An exposed β-strand edge flanked by glutamates poses a mixed chemical problem: a binder has to satisfy backbone hydrogen bonds while accommodating negative charge, nonpolar side chains from a neighboring helix, and a polar loop. This site belongs to a GK1464-like domain-containing protein from Priestia. All structures and effects described here come from computation, and none has been measured.

Target sequence: MEYVKRETAISELTHHMDDILNKYNLQGVSVYEEEGEGNHYYLGYTVKKDDHVFMLNRPYIKDKDGKLAVEKQEWTVQGNEGETNGYTSLEDAFQKIDEIIH

Starting nanobody sequence: EVQLVESGGGVVQPGGSLRLSCAASGFTLSHHLNYWYRQAAGIERELIAAIDTNGKKMYVDSVKGRFTISRDNSENTMYLQMNSLRAEDTGLYYCATLITISSYLERRYWGQGTLVTVSS

Modelled complex:
Amino acid sequence: MEYVKRETAISELTHHMDDILNKYNLQGVSVYEEEGEGNHYYLGYTVKKDDHVFMLNRPYIKDKDGKLAVEKQEWTVQGNEGETNGYTSLEDAFQKIDEIIH
Amino acid sequence: EVQLVESGGGVVQPGGSLRLSCAASGFTLSHHLNYWYRQAAGIERELIAAIDTNGKKMYVDSVKGRFTISRDNSENTMYLQMNSLRAEDTGLYYCATLITISSYLERRYWGQGTLVTVSS
Repeated sequence: MEYVKRETAISELTHHMDDILNKYNLQGVSVYEEEGEGNHYYLGYTVKKDDHVFMLNRPYIKDKDGKLAVEKQEWTVQGNEGETNGYTSLEDAFQKIDEIIH
Repeated sequence: EVQLVESGGGVVQPGGSLRLSCAASGFTLSHHLNYWYRQAAGIERELIAAIDTNGKKMYVDSVKGRFTISRDNSENTMYLQMNSLRAEDTGLYYCATLITISSYLERRYWGQGTLVTVSS
């Protein structure tokens, strides 16, 4: 596992926002963050597509200094109707989003 | 400092009612997306209701018609009215807010939870 500062992890996600926005035809994208219980942390994206908002996140683990490492390469999709997990790529997660929308 | 504090949990019989409160401080609740979640023992935390910046309310199927989310902007407080409670509604109830930190970053904050027990 490679631990990086929180700001570095956010910056890495931020650098891909324009590509994600264009590739998946989104109306908005921002980095999503959430502090979990214990040493768990979640980073990913809040996305707007059509009239829907979704949160996509993957789990990180914090060390004693507050640095983050990806715990599992698996995305969770959260929308108004609940959440689903187990998406091993952003492409699979966005395929689920497209199914929810139409 | 951002804080969310739930209250109003307790013990109630099936068919009963409870009203939960989520008091917010350090930010304006109505400017952000707000949520109620619950977690039963041994189960993942689940979304149950949401209210957006325009006051539009959303519910998962398991609580539709029984639960009502609302917000009092003058008190900076969100509520969950729970009616027709069932044993399966037992759990810790959390409020959460998705706060815009900057033009590219949103952070979710959680309360500490309030316990609801529905027992005969």

Numbering runs sequentially along each chain, without an antibody scheme, and residues belong to the nanobody unless marked as the target's. In the starting model, CDR3 pairs with the backbone of target V31 and E33, while CDR2 and framework residues meet the region around target Q78 and N80.

The first variant, Y104G, removes a CDR3 ring that rests against target M17, at a position whose backbone bonds to target V31. The substitution is predicted to compromise affinity, and the starting design is kept. No reliable bound structure emerges, but glycine plausibly gives up nonpolar contact and loosens the paired strand.

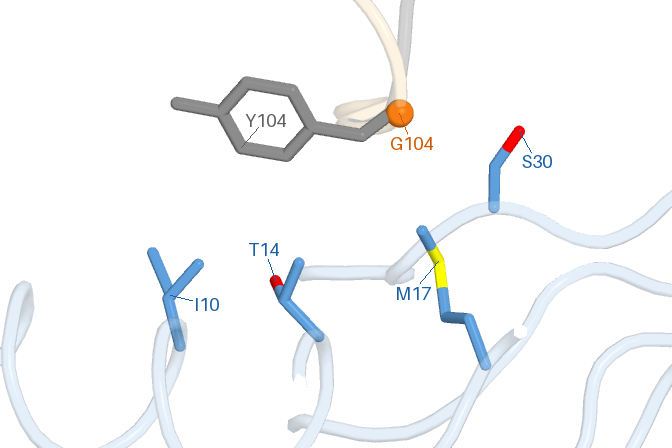
Y104G is shown with the old side chain in gray, the new residue in orange, and target I10, T14, M17 and S30 in blue. The close-ups each come from a single predicted structure, whose polar contacts are dashed; some don't hold up in repeat predictions, and the text doesn't count them.

A50N replaces a CDR2 alanine that has no lasting contact with the target. What it produces is tighter predicted binding, and it is carried forward. N50 hydrogen-bonds to target N80, and V60 now lies against target E81. The longer, polar side chain probably reaches a partner that a methyl group cannot engage.

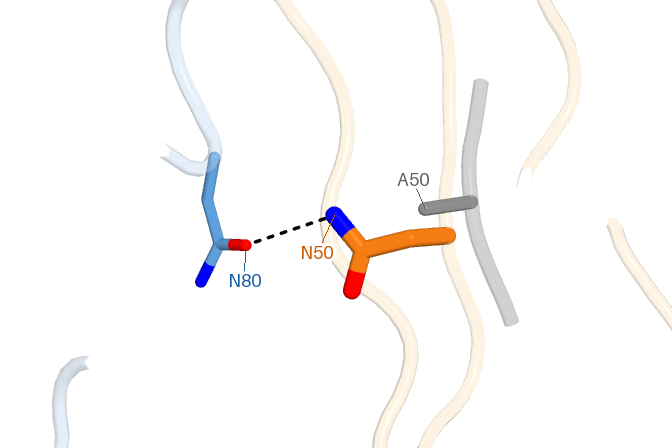
A50N is shown beside target N80.

M58S and E106H change a CDR2 methionine touching target N80 and a CDR3 glutamate hydrogen-bonded to target S30 and T46. The variant is expected to bind about as well as the best design so far and is not adopted. S58 still touches target N80. H106 keeps the backbone pairing and trades the side-chain hydrogen bonds for packing, while framework Y37 loses its packing against target Q78. Both substitutions seem tolerable, although opposing effects could cancel.

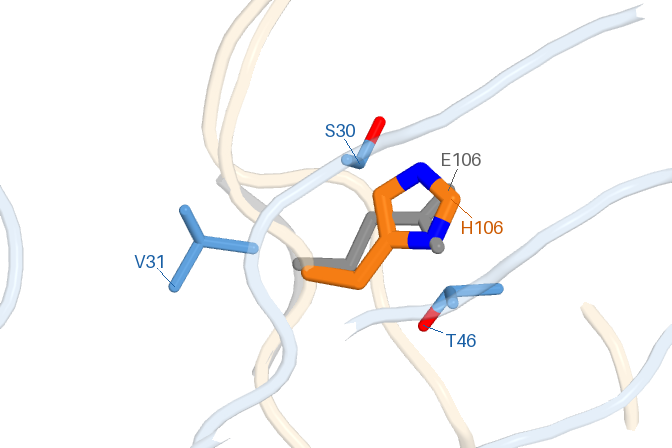
E106H is shown with target S30, V31 and T46.

L105M and R107I alter a leucine nestled against target I10, V31 and E33 and an arginine forming salt bridges with target E33 and E35. Edited this way, the nanobody is predicted to bind far less strongly, and the pair is dropped. Its placement is uncertain. Lost charge pairing is a plausible cause, as is a poorer fit of the flexible methionine.

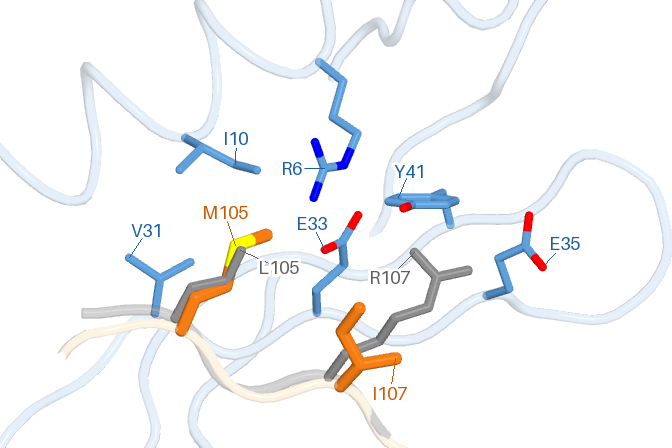
L105M and R107I are shown with target R6, I10, V31, E33 and E35.

L33F, L105R, E106L and R107Y change a CDR1 leucine touching target V53 and the CDR3 stretch that meets target I10, T46 and E33. In prediction, this variant looks like a large step backward and is set aside. Its contacts cannot be trusted, but placing charge in a nonpolar patch while removing it beside the glutamates probably mismatches both surfaces.

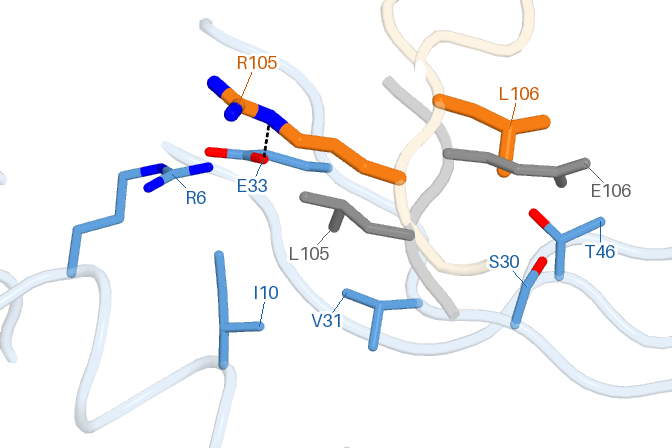
E106L and L105R are shown with target I10, S30, V31, E33 and T46.

Y104N, E106H, R107H and R108N rewrite most of the paired strand, including R108, which hydrogen-bonds to target Y32 and Q78 and lies against target Y32 and E34. Relative to the best design so far, they sharply lower computed affinity and are discarded. No dependable arrangement is found. Shorter side chains may sacrifice packing and salt bridges together.

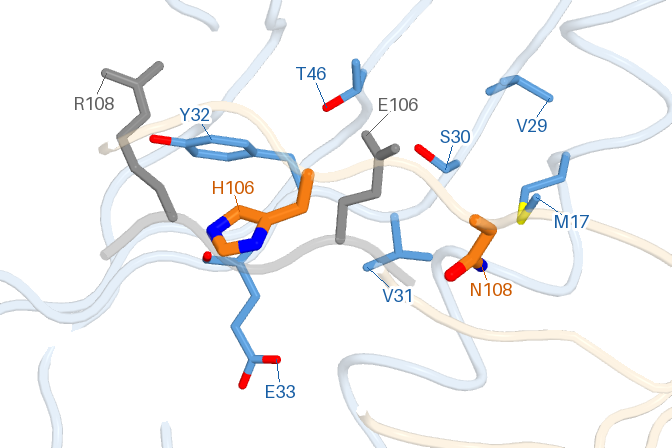
E106H and R108N are shown with target S30, V31, Y32, E33 and T46.

N50H and E106W put rings in place of the asparagine bonded to target N80 and the glutamate bonded to target S30 and T46. The substitutions compromise predicted affinity and are not kept. H50 still bonds to target N80, W106 bonds to target S30 and touches target T46, and S103 gains a backbone hydrogen bond to target S30. However, Y37 loses packing against target Q78, as does L105 against target E33, suggesting that the added bulk shifts the interface.

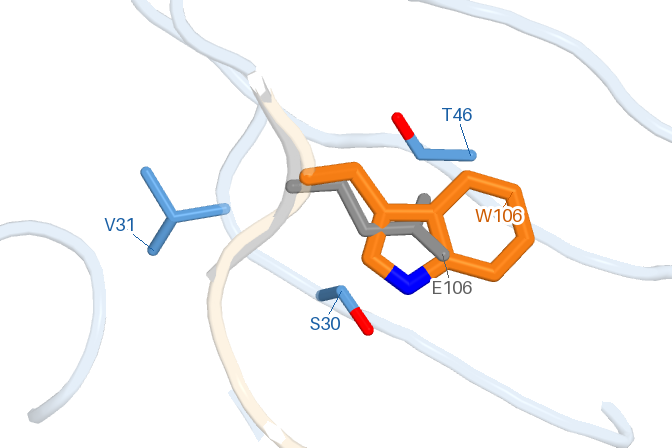
E106W is shown with target S30, V31 and T46.

R107Y and R108H replace the arginine paired with target E33 and E35 and the one bonded to target Y32 and Q78. The result is much weaker modelled binding, so both arginines stay. The bound geometry is unresolved, but stripping positive charge from beside an acidic strand is a likely cost.

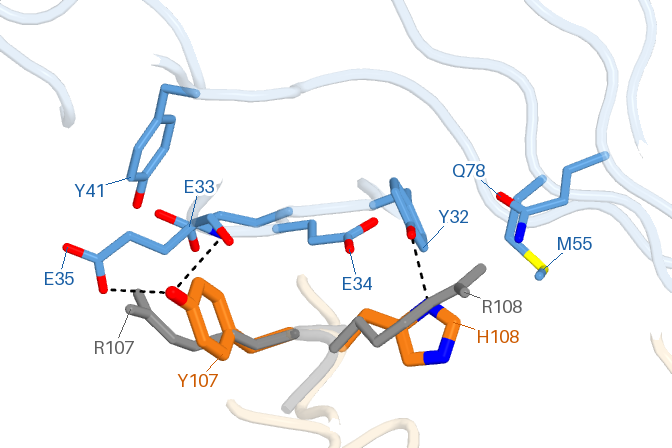
R108H and R107Y are shown with target Y32, E33, E34, E35 and Q78.

Y35E and R107E introduce acids at a CDR1 tyrosine resting on target M55 and at the salt-bridging arginine. The variant is expected to bind far worse and is rejected. Although it cannot be positioned reliably, E107 would presumably be repelled by target E33 and E35, and a carboxylate is a poor partner for methionine.

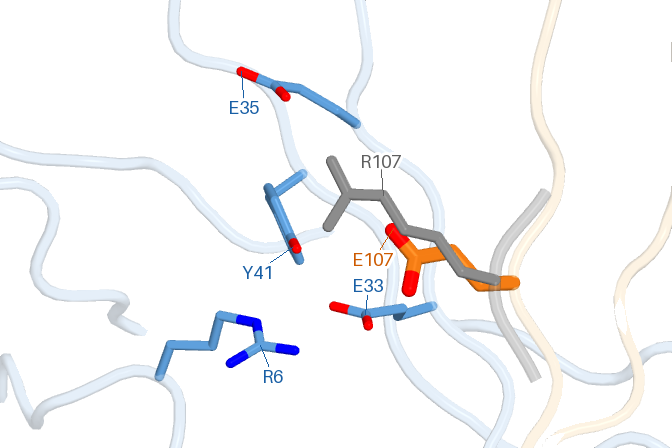
R107E, laid onto the earlier design's pose, is shown with target R6, E33, E35 and Y41.

H32Y, T53S, E106H and R108F combine changes at CDR1 and CDR2 positions lacking steady contacts with replacement of the side chains bonded to target S30, T46, Y32 and Q78. With these substitutions, the nanobody is predicted to bind more strongly, and all four enter the best design so far. The nanobody's Y32 and S53 still make no regular contact, and H106 rests against target S30 and T46. F108 keeps the backbone bond to target E33 and covers target Y32, E34 and now M55. Aromatic packing may outweigh the lost hydrogen bonds, though no substitution is isolated. Y37 and L105 shed the same packing as in the N50H and E106W variant, so those losses alone do not decide the outcome.

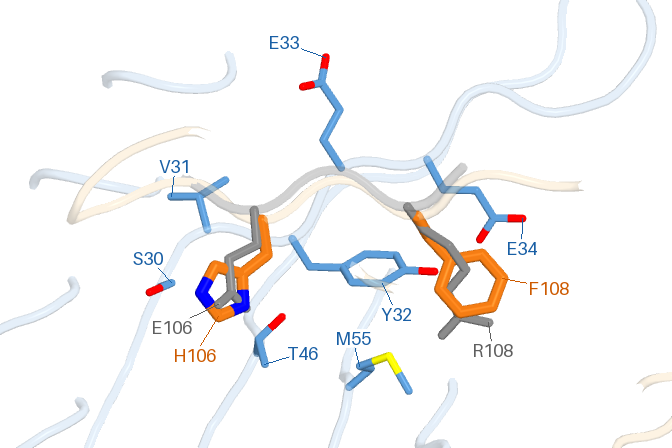
E106H and R108F are shown with target S30, Y32, E34, T46 and M55.

Y32E, M58E, H106P and F108R alter the nanobody's noncontacting Y32, the methionine at target N80, and the rings against target T46 and M55. They severely compromise predicted affinity and are abandoned. The model settles on no clear complex. Proline lacks the amide hydrogen used in strand pairing, and the added acids may be unwelcome near an acidic surface.

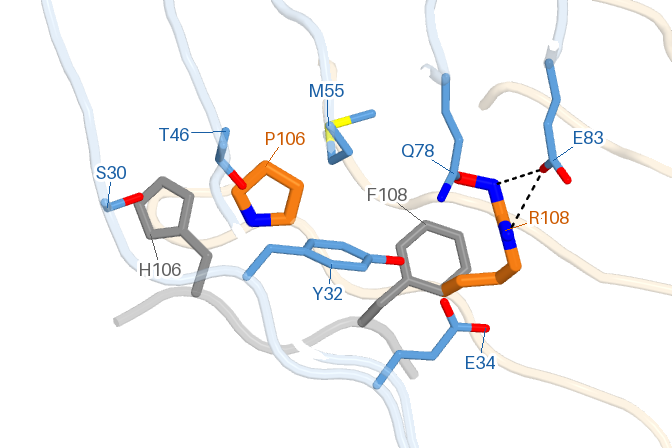
F108R and H106P are shown with target S30, Y32, E34, T46 and M55.

Y35R, L98F, Y104R and F108I change the tyrosines touching target M55 and M17, along with L98 and F108, which both lie against target Y32 and M55. What they produce is far weaker computed binding, and none is retained. With no credible structure, disruption of both nonpolar patches, partly by added charge, remains an inference.

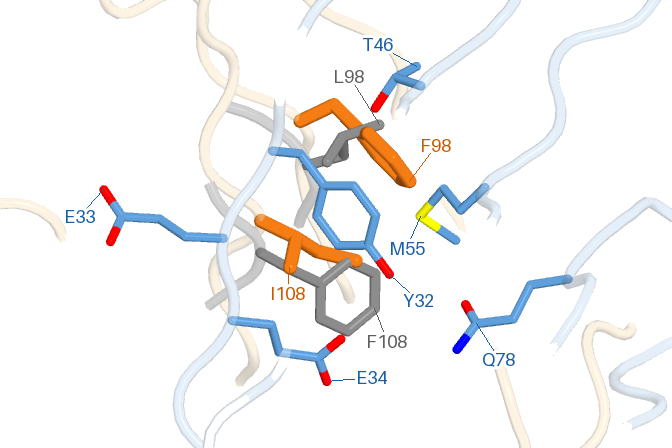
F108I and L98F are shown with target Y32, E34 and M55.

M58S, L98F, S103P and F108R affect the contact with target N80, the packing around target Y32 and M55, and a serine that only grazes target S30. This variant is predicted to bind far worse and is dropped. Its contacts are undetermined. Since earlier designs accommodate S58 and R108, suspicion falls on crowding by F98 or backbone restriction by P103.

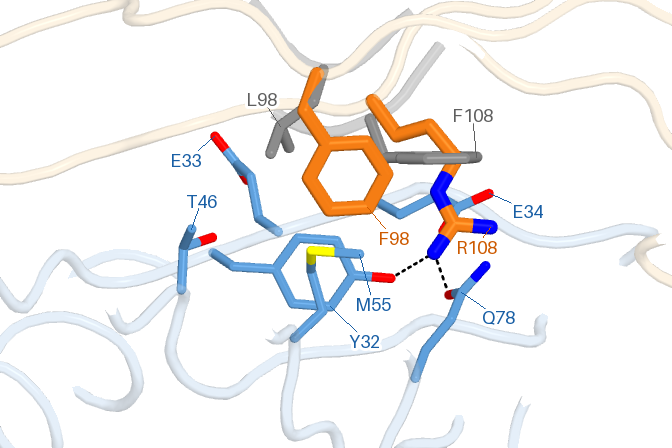
F108R and L98F are shown with target Y32, E34, M55 and Q78.

M58S and I99V shorten the methionine at target N80 and a CDR3 isoleucine without steady target contact. So edited, the nanobody is expected to bind more strongly, and both are carried forward. S58 still touches target N80 and V99 gains no partner, so the contacts do not explain the improvement.

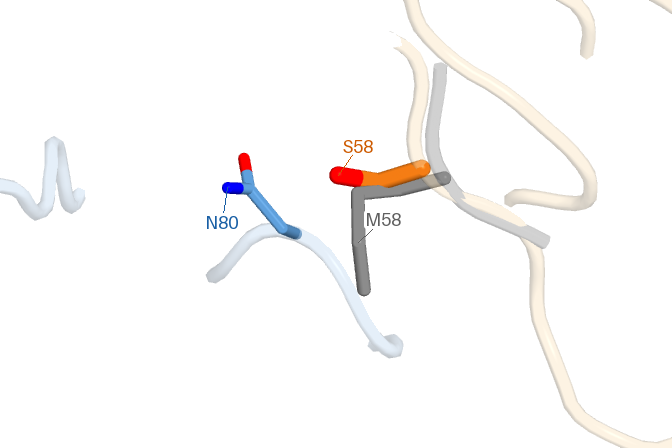
M58S is shown beside target N80.

K57T replaces a CDR2 lysine that has no persistent target contact. Predicted binding looks essentially unchanged, and the lysine stays. T57 likewise finds no partner, consistent with a position outside the interface.

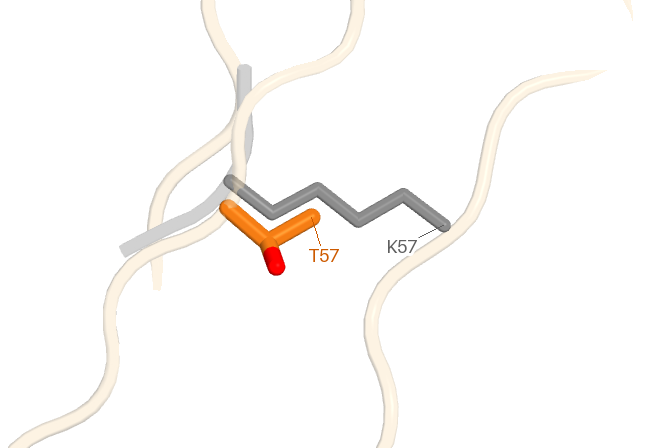
K57T is shown with no target residue near enough to draw.

L98H and R107N replace the leucine against target Y32 and M55 and the arginine paired with target E33. Compared with the best design so far, they greatly lower predicted affinity and are not adopted. No trustworthy complex results, but the pair probably weakens nonpolar packing while removing a salt bridge.

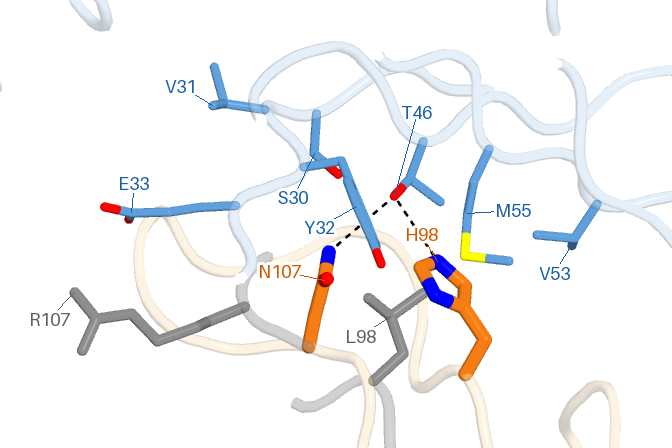
R107N and L98H are shown with target Y32, E33, V53 and M55.

The best design overall carries H32Y, A50N, T53S, M58S, I99V, E106H and R108F. It is predicted to bind far better than the starting nanobody, and its interface is modelled with confidence.

Final sequence: EVQLVESGGGVVQPGGSLRLSCAASGFTLSHYLNYWYRQAAGIERELIANIDSNGKKSYVDSVKGRFTISRDNSENTMYLQMNSLRAEDTGLYYCATLVTISSYLHRFYWGQGTLVTVSS

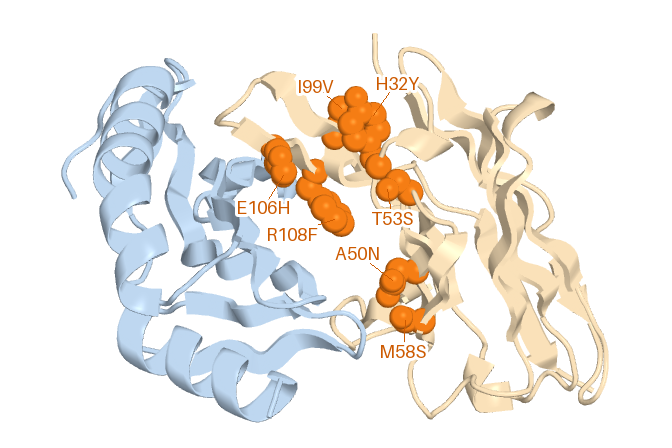
The final complex is shown with the target in pale blue, the nanobody in pale orange, and side chains that differ from the start as orange spheres.

The predictions favor a CDR3 strand whose positions 104, 106 and 108 pair with the backbone of target V31 and E33. Along it, they favor tyrosine at 104 against target M17, leucine at 105 against target I10 and V31, and arginine at 107 beside target E33. Position 106 accepts glutamate or histidine. Position 108 accommodates arginine, but the best design uses phenylalanine, which joins Y35 and L98 around target M55. Asparagine at 50, bonded to the backbone of target N80, is the only gain traced to a single substitution, and serine suffices at 58. Framework Y37, R45 and W110 add polar links to target Q78, E37 and E34, respectively.

The predictions disfavor glycine at 104. With less certainty, because these substitutions come in combinations, they also disfavor replacing R107, placing proline in or beside the paired strand, exchanging L98 for a ring, and putting charge at the packing positions 35, 104 and 105.